# Nanobody edits at a helix-and-loop site on a Spirurina protein

The target is a polysaccharide biosynthesis domain-containing protein from Spirurina nematodes; the sequence used may be one domain of it. Its site combined helices, short strands and loops, with hydrophobic patches bordered by polar and charged residues. Every structure and binding effect described here was predicted by computation, and none was measured.

Target sequence: MTKPGKSSFVAVESVSYEVAEYNNDPSFEIAWAVKAAERANIHMSLLLICNTKELTIHKKFSVIYDKFREIFPEMNVEKVTEIELKGENNQQWFIFCEYFKEVEDYNIATIMRIRVDGAYIESNTIIVPKIIFLAVKVARNKEGLNENCKKSFKMDYERIRREGEYLLEVAKYCCTVLFIVRA

Starting nanobody (VHH) sequence: QVQLVESGGGLVQAGGSLRLSCAASESISSFGAMGWFRQAPGPEREFVATIQLFDDRTYYRNSVKGRFTISRDNAKNTVYLQMNNMKPEDTAVYYCAASYWPFGFFAGFFDYWGQGTQVTVSS

Computed backbone of the complex, before any changes:
């Protein structure tokens, strides 16, 4: 079990690998994609079942949230895009992530919903460092955004389940990002 | 538009060394990360090495650790890959990549790519 503070978050996320030990063996990348999809499905289930304001009450999330809002006091977390992450804010995001660099695996690849009002689907998913995922997650929970948008992302989730296996769709996306052969 | 140009590829005997260069059309201090990927015959590009340009932390594919070294020269707007003790398995087209985002280790996080340079390691 991961301890608060400087504890490794990887212990809860089996098959997640530290960036420094990344191995581009196809079987490893497929395993990562499957575990990432499983984590997304678990997170979606928690969002659907629970009062989302209660999901991140633990003191460790308060530390992450307070620092996040110190650096980004007015950032709208309803939609977090690549432009927001890679544009003019990239230095601020680097500063934020490095504040938590003692957290084991703080920068490991993690999938996150772009818009709070949608499910984990290809068009609404982005890969970010784990600490950014946690900051946005806690902000979306504490600021009531996940609870207010529950009807909307539930509709997305239910549509995908009827049309196909949710886990497989997310895994296909993760594999596409890992194996971008765009050439 | 950012352009990346690789050079230094070629033929080398197993056990030999080769140094790749990637020259950028703008200051590399503007990027968060730069790195090298490679593609052998087949559809996938695989990660080789990256350098985080804010603090010079480096990351390597496990199979090249201890043999390859990524470095940079801001004055020349160039990132290097020093490849030592090369093996036939290192044969590939090597691509330089750059992103304004400092935390990308999958190919999908890199926005700018070079055209590639062939590296061939003979037995």
């Amino acid at each position: 079990m991961t301890k608060p503070g400087k504890s490794s978050f990887v212990a809860v996320e089996s098959v997640s690998y530290e960036v420094a030990e990344y191995n581009n063996d196809p079987s490893f990348e497929i395993a990562w994609a499957v575990k990432a999809a499983e984590r997304a499905n678990i997170h979606m289930s928690l969002l659907l079942i629970c009062n989302t304001k209660e999901l991140t009450i633990h003191k460790k999330f308060s530390v992450i949230y307070d620092k996040f809002r110190e650096i980004f006091p007015e950032m709208n977390v309803e939609k977090v895009t690549e432009i927001e992450l890679k544009g003019e804010n990239n230095q601020q995001w680097f500063i934020f992530c490095e504040y938590f660099k003692e957290v084991e695996d703080y920068n490991i690849a993690t999938i996150m919903r772009i818009r709070v009002d949608g499910a984990y689907i290809e068009s609404n998913t982005i890969i970010v460092p784990k600490i950014i995922f946690l900051a946005v997650k806690v902000a979306r929970n504490k600021e009531g955004l996940n609870e207010n948008c529950k009807k909307s992302f539930k509709m997305d989730y239910e549509r995908i389940r009827r049309e196909g296996e949710y886990l497989l769709e997310v895994a296909k996306y993760c594999c596409t990002v890992l194996f971008i052969v765009r050439a | 538009q950012v352009q990346l140009v690789e050079s230094g590829g070629g033929l080398v005997q197993a056990g030999g060394s080769l140094r790749l260069s990637c020259a950028a059309s703008e200051s590399i201090s503007s990027f968060g990360a730069m790195g090298w990927f490679r593609q052998a015959p087949g559809p996938e590009r695989e990660f080789v090495a990256t350098i985080q340009l804010f603090d010079d932390r480096t990351y390597y594919r496990n199979s090249v650790k201890g043999r390859f070294t990524i470095s940079r020269d801001n004055a020349k707007n160039t990132v290097y890959l020093q490849m030592n003790n090369m093996k036939p398995e290192d044969t590939a087209v090597y691509y330089c990549a750059a992103s304004y985002w400092p935390f990308g280790f999958f190919a999908g996080f890199f926005d700018y790519w070079g055209q590639g340079t062939q590296v061939t390691v003979s037995s």

Residues are numbered sequentially along each chain, without an antibody numbering scheme. Initially, the binder's CDR3 loop lay across target Lys86, Phe94 and Pro129, with CDR2 beside target Glu98. In each round, a script edited the best design so far, called the parent. Edits always name binder residues.

## CDR2 and the centre of CDR3

Round 1 tested Asp55→Arg in CDR2, where the aspartate sat near the like-charged target Glu98. Predicted binding was reduced, and the edit was dropped. The variant could not be placed with confidence, so contacts offered no explanation. Reversing the charge may have traded one repulsion for another, since target Lys101 and binder Arg57 were nearby.

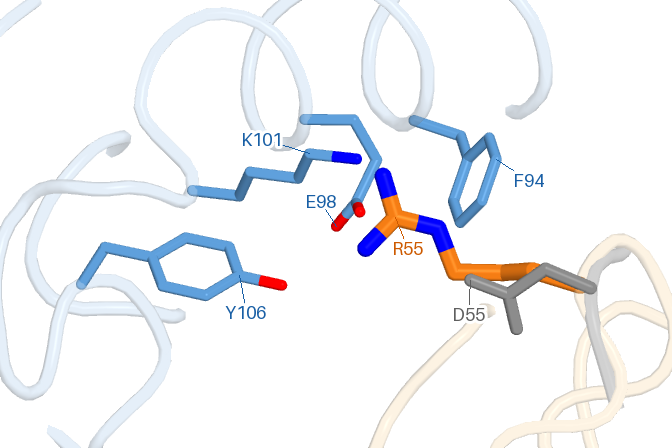
Asp55→Arg (old side chain gray, new orange) is overlaid on the parent's pose near target Glu98 and Lys101 (blue). These views use one predicted model apiece and draw its polar contacts as dashes; the discussion ignores those that don't recur across predictions.

Round 2 combined Phe103→Ser + Gly104→Pro + Phe105→Ala in CDR3. Phe103 had rested on target Phe94 and Cys97, Gly104 had no lasting contact, and Phe105 grazed target Asn107. The modelled interface improved, making this the new parent. In a shifted pose, Pro104 lay against target Asn107, while Ser103 and Ala105 made no stable contact. Binder Pro102 reached target Cys97, and binder Asp55 paired with target Lys101. A less bulky, stiffer loop may have seated better, though no edit was isolated.

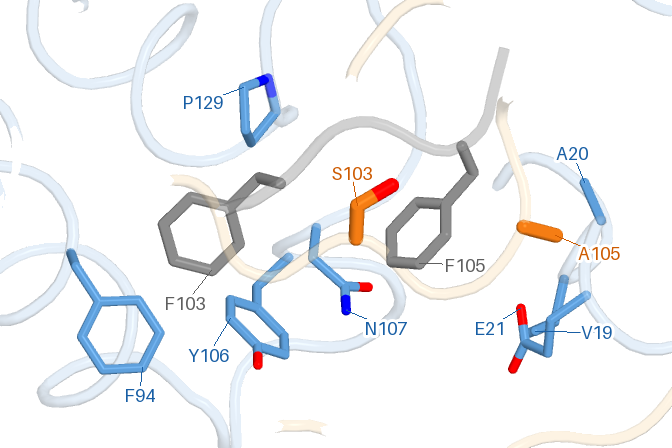
Phe103→Ser and Phe105→Ala are shown with target Phe94, Tyr106 and Asn107.

Round 3 introduced Gly32→Trp + Tyr59→His + Pro102→His. Gly32, in CDR1, and Tyr59, in CDR2, only brushed target Phe94 and Asn107, respectively; Pro102 nestled against target Phe94, Cys97, Glu98 and Tyr106. The variant was less likely to bind, by the model, and was discarded. Trp32 hydrogen-bonded to target Asn90 and covered Trp93, Phe94 and Cys97, but both histidines hardly reached the target. The added aromatic contact apparently did not offset the loss of the proline's packing and of nearby CDR2 bonds.

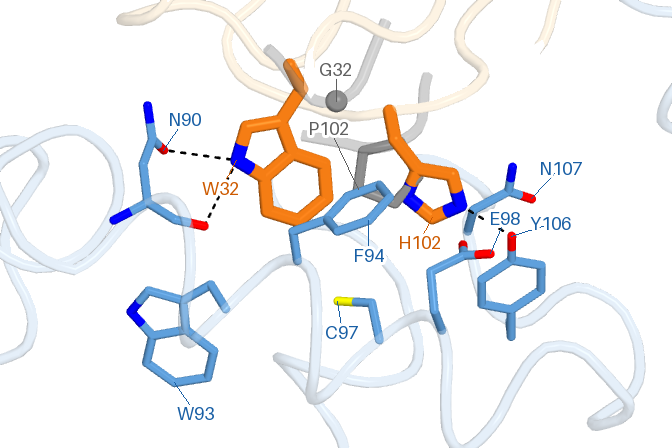
Pro102→His and Gly32→Trp appear with target Trp93, Phe94, Cys97 and Tyr106.

## CDR3 against the strands and Asn90

Round 4 made Phe106→Tyr + Phe109→Tyr + Asp111→Gln. Phe106 had contacted target Ala109 and Leu178, Phe109 covered target Ala109, Ile127, Val128 and Pro129, and Asp111 formed a salt bridge with target Lys86. Predicted binding was essentially unchanged, so the parent stayed. Binder Tyr109 kept the patch covered and hydrogen-bonded to the backbone of target Val128, while binder Tyr106 moved to target Ile127 and Val177. Gln111 touched Lys86 without the charge pairing. Gains and losses may have cancelled.

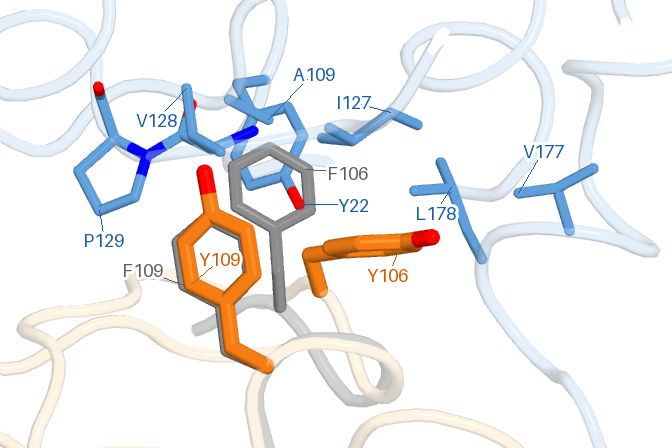
Phe109→Tyr and Phe106→Tyr are drawn with target Ile127, Val128, Pro129 and Val177.

In round 5, the edits were Gly32→Tyr + Tyr100→Phe + Phe109→Tyr. Gly32 skimmed target Phe94, Tyr100 leaned on target Asn90, and Phe109 lay on the strand patch around target Pro129. The design was expected to be a weaker binder and was set aside. No reliable pose emerged. Because Tyr109 had been tolerated in round 4, the bulk at 32 or the lost hydroxyl at 100 seemed likelier causes.

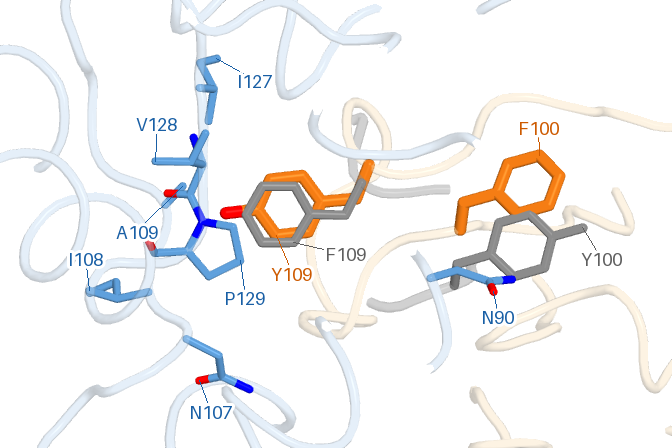
Phe109→Tyr and Tyr100→Phe are shown with target Asn90, Ile127 and Pro129.

Round 6 tested Tyr100→Arg alone, replacing the ring that rested on target Asn90. Predicted binding improved greatly, and the variant became the parent. Arg100 still lay against Asn90, so its own contacts did not explain the gain. The pose shifted, however: binder Gln52 hydrogen-bonded to target Asn107, and binder Phe54 gained packing on target Cys97 and a backbone hydrogen bond to Lys101, while CDR2's salt bridges disappeared. The flexible, polar arginine may have let the neighbouring loops settle differently.

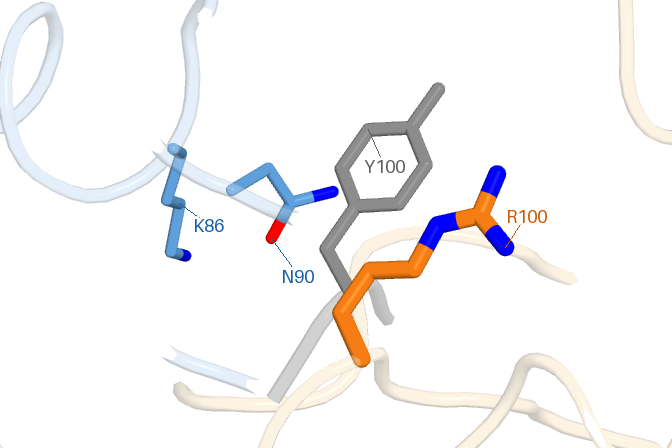
Tyr100→Arg is shown beside target Lys86 and Asn90.

Round 7 placed Phe109→Asp where the ring covered target Ala109, Ile127, Val128 and Pro129. The modelled interface deteriorated sharply, and the phenylalanine was kept. The model found no dependable pose. A short carboxylate is costly to remove from water and probably could not replace a ring on this nonpolar surface.

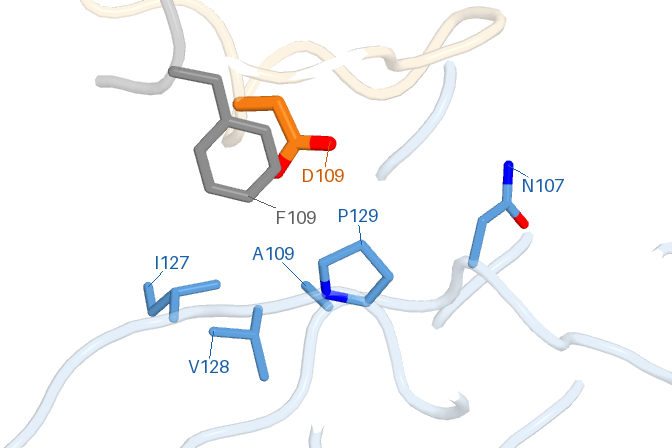
Phe109→Asp appears with target Ala109, Ile127, Val128 and Pro129.

## The loops facing Phe94 and Asn107

Round 8 changed the CDR3 residue lying against target Asn107, with Pro104→Lys. The variant was much less likely to bind, by the model, and was not retained. Lys104 formed a salt bridge with target Glu21 in place of the Asn107 contact. That ion pair was probably worth less than the proline's close fit and backbone restraint.

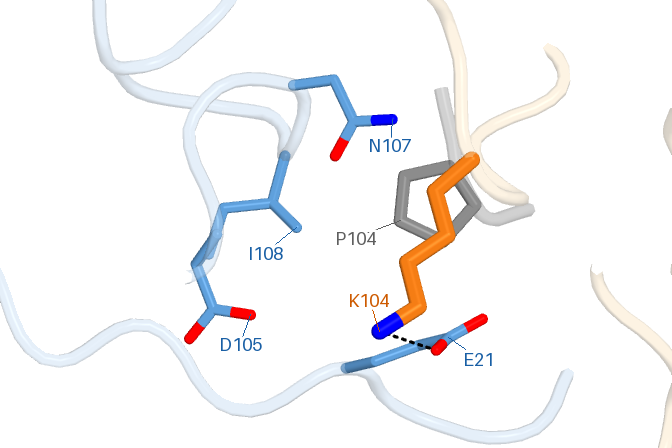
Pro104→Lys is drawn with target Glu21 and Asn107.

Round 9 combined Gly32→Asn + Phe54→Asn + Ala105→Leu. Gly32 was just within reach of target Phe94, and Ala105 touched target Tyr22. Phe54 spanned target Phe94, Cys97, Glu98, Lys101 and Tyr106. Predicted binding was greatly reduced, leaving the parent in place. Both asparagines hydrogen-bonded to target Glu98 and Tyr106, Leu105 moved to target Val19, and binder Pro104 left target Asn107. The polar bonds likely compensated poorly for the broad aromatic contact, although the edits could not be separated.

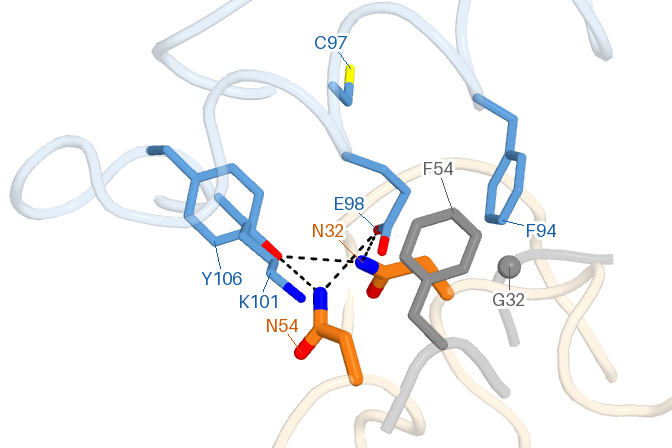
Phe54→Asn and Gly32→Asn are shown with target Phe94, Glu98 and Tyr106.

Round 10 tried Arg100→Tyr + Pro102→Phe + Ser103→Phe. Arg100 had contacted target Asn90, Pro102 fitted against target Cys97, Tyr106 and Asn107, and Ser103 grazed Asn107. A far weaker binder was expected, and the edits were rejected. Tyr100 made a backbone hydrogen bond to Asn90, Phe102 reached target Trp93 and Phe94, and Phe103 reached target Val128 and Pro129. Yet binder Gln52 lost its bond to Asn107, and binder Phe54 left Cys97 and Glu98, suggesting that the rings displaced CDR2.

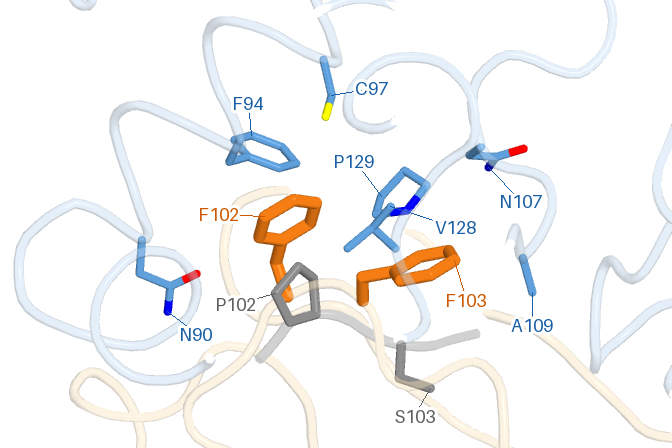
Pro102→Phe and Ser103→Phe appear with target Phe94, Cys97 and Pro129, the parent overlaid on the new pose.

Round 11 applied Phe54→Gln + Pro102→Lys + Phe109→Trp. Phe54 and Pro102 shared the surface around target Cys97 and Tyr106, while Phe109 covered the strand patch. The modelled interface deteriorated severely, and the parent was kept. No trustworthy pose was obtained. Disturbing several packed side chains together may have removed too much shape complementarity.

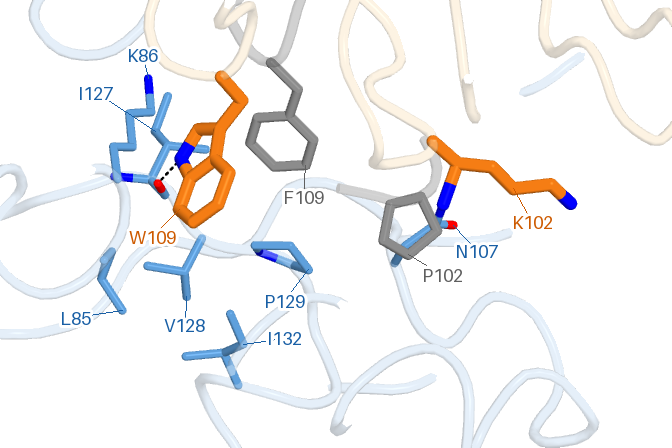
Phe109→Trp and Pro102→Lys are drawn with target Asn107, Ile127 and Pro129.

Round 12 comprised Phe31→His + Arg100→Pro + Gly108→Asn. Phe31 brushed target Phe94, Arg100 lay on target Asn90, and Gly108 lightly touched target Lys86 and Val181. By the model, this variant was far less likely to bind, and it was dropped. Its placement was uncertain, leaving no contacts to interpret. Adding a proline and removing a glycine both restrict the backbone and could have distorted CDR3.

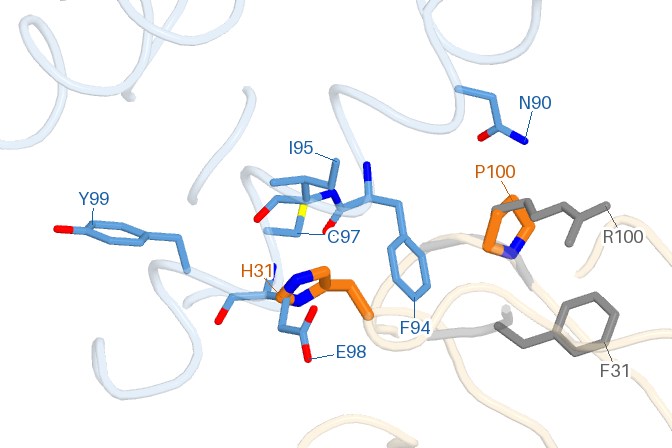
Phe31→His and Arg100→Pro are overlaid on the parent's pose near target Asn90 and Phe94.

## CDR1, CDR2 and the flanks of CDR3

Round 13 tested Gln52→Tyr + Phe109→Thr + Asp111→Leu. Gln52 hydrogen-bonded to target Asn107, Phe109 covered the strand patch, and Asp111 paired with target Lys86. Predicted binding fell steeply, so the parent remained. Tyr52 preserved the hydrogen bond, but Thr109 reached only target Ile127, Leu111 could not form the salt bridge, and binder Phe54 lost target Cys97 and Lys101. Poorer coverage of the patch probably contributed, consistent with round 7.

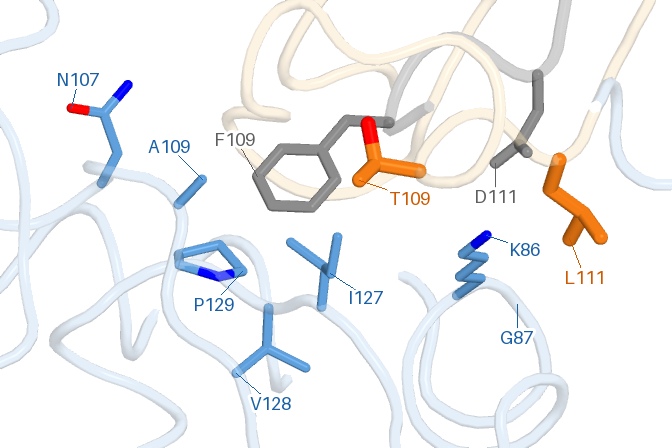
Phe109→Thr and Asp111→Leu are shown with target Lys86, Ile127 and Pro129.

Round 14 introduced Phe31→Arg + Pro104→Asn + Ala107→Ile. Phe31 and Ala107 had only glancing contacts with target Phe94 and Val181, respectively, and Pro104 sat against target Asn107. The design was expected to bind much more weakly and was discarded. It adopted a different pose, with Arg31 paired to target Glu29, Ile107 on target Asn90 and Phe94, and Asn104 without a lasting partner. Losing the proline may again have unsettled the loop.

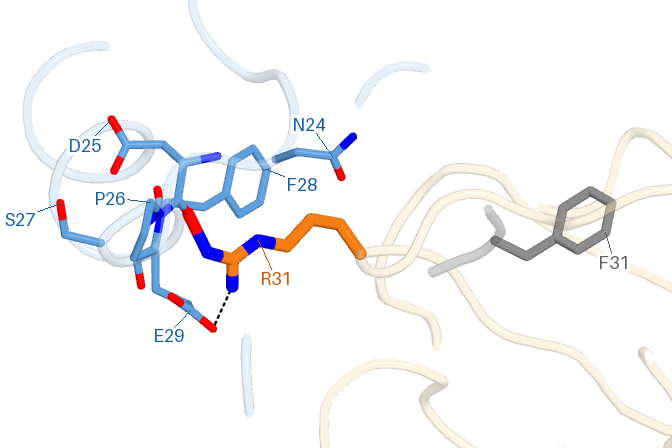
Phe31→Arg appears with target Phe28 and Glu29, the parent overlaid on the new pose.

Round 15 made Phe54→Asn + Arg57→Glu + Ser103→Gln. Phe54 lay across the surface from target Phe94 to Tyr106, whereas Arg57 and Ser103 merely skimmed target Lys101 and Asn107, respectively. Predicted binding was much reduced, and the edits were not kept. The model could not settle on a pose. As in rounds 9 and 11, losing the ring at 54 was a plausible cause.

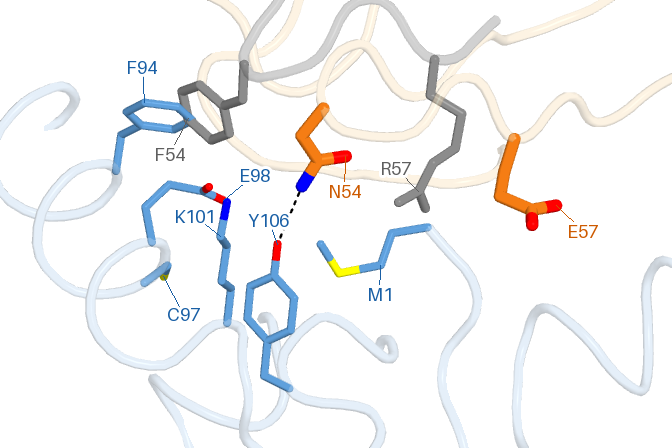
Phe54→Asn and Arg57→Glu are drawn with target Phe94, Glu98, Lys101 and Tyr106.

Round 16 combined Gln52→Asp + Asp55→Asn + Arg57→Tyr. Gln52 hydrogen-bonded to target Asn107, Asp55 had no stable partner, and Arg57 grazed target Lys101. The modelled interface improved, and this design became the parent. Asp52 hydrogen-bonded to target Tyr106 and Asn107, and Asn55 to the backbone of Lys101; Tyr57 made no persistent contact. As the pose shifted, binder Tyr59 bonded to Asn107, and binder Phe106 exchanged target Ile127 for Ile108 and Phe179. Short polar side chains appeared to suit this loop of the target, though individual contributions were unresolved.

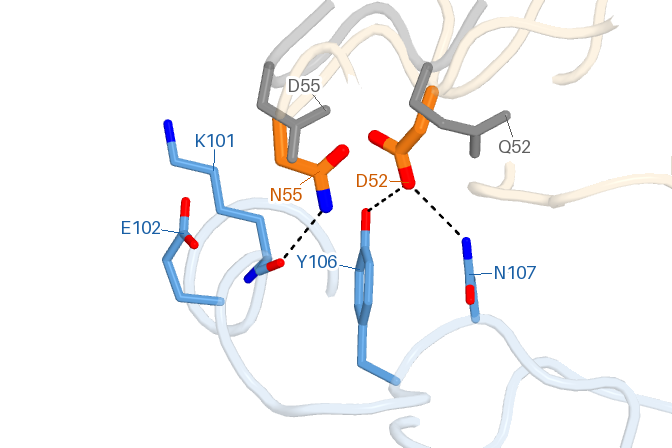
Gln52→Asp and Asp55→Asn are shown with target Lys101, Tyr106 and Asn107.

Round 17 tested Gly32→Arg, where the glycine scarcely met target Phe94. The variant was expected to be a far weaker binder, and the parent was retained. No credible pose was found. Every replacement at 32 had occurred in a poorer design, suggesting that the position needed glycine's small size or backbone freedom.

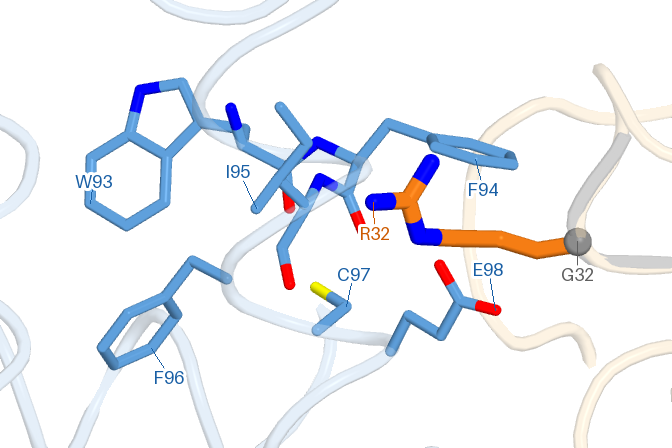
Gly32→Arg is overlaid on the parent's pose near target Trp93, Phe94 and Cys97.

## The assembled interface

The best design came from round 16 and carried Gln52→Asp + Asp55→Asn + Arg57→Tyr + Tyr100→Arg + Phe103→Ser + Gly104→Pro + Phe105→Ala. Its predicted binding was greatly improved over the start, and its interface was modelled with confidence.

Final sequence: QVQLVESGGGLVQAGGSLRLSCAASESISSFGAMGWFRQAPGPEREFVATIDLFNDYTYYRNSVKGRFTISRDNAKNTVYLQMNNMKPEDTAVYYCAASRWPSPAFAGFFDYWGQGTQVTVSS

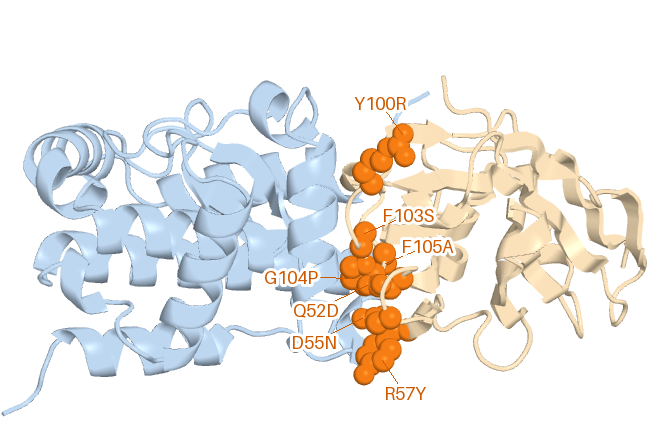
The final complex shows the target in pale blue and the binder in pale orange, with side chains that differ from the start as orange spheres.

The predictions favored aromatic packing on this target's nonpolar patches. Binder Phe54 covered the surface around target Phe94, Cys97 and Tyr106, and binder Phe109 covered target Ile127 to Pro129. Binder Phe106 lay on target Leu178 and Phe179. Tyrosine was tolerated at 106 and 109 in one combination. Binder Trp101, never varied, contacted target Leu85, Pro129 and Ile132.

Between these rings, the model preferred a compact CDR3, with prolines at 102 and 104 and small residues at 103 and 105. Binder Ala107 and Gly108 made backbone hydrogen bonds with target Leu178. At the polar edges, it favored binder Arg100 beside target Asn90, and binder Asp52 and Asn55 against target Lys101, Tyr106 and Asn107. Binder Asp111 kept its salt bridge to target Lys86, though its importance was not isolated.

The predictions argued against a side chain at binder position 32, arginine at 55, small or polar replacements for the rings at 54 and 109, and the loss of either proline. New contacts were not favored when they came at the expense of the existing fit.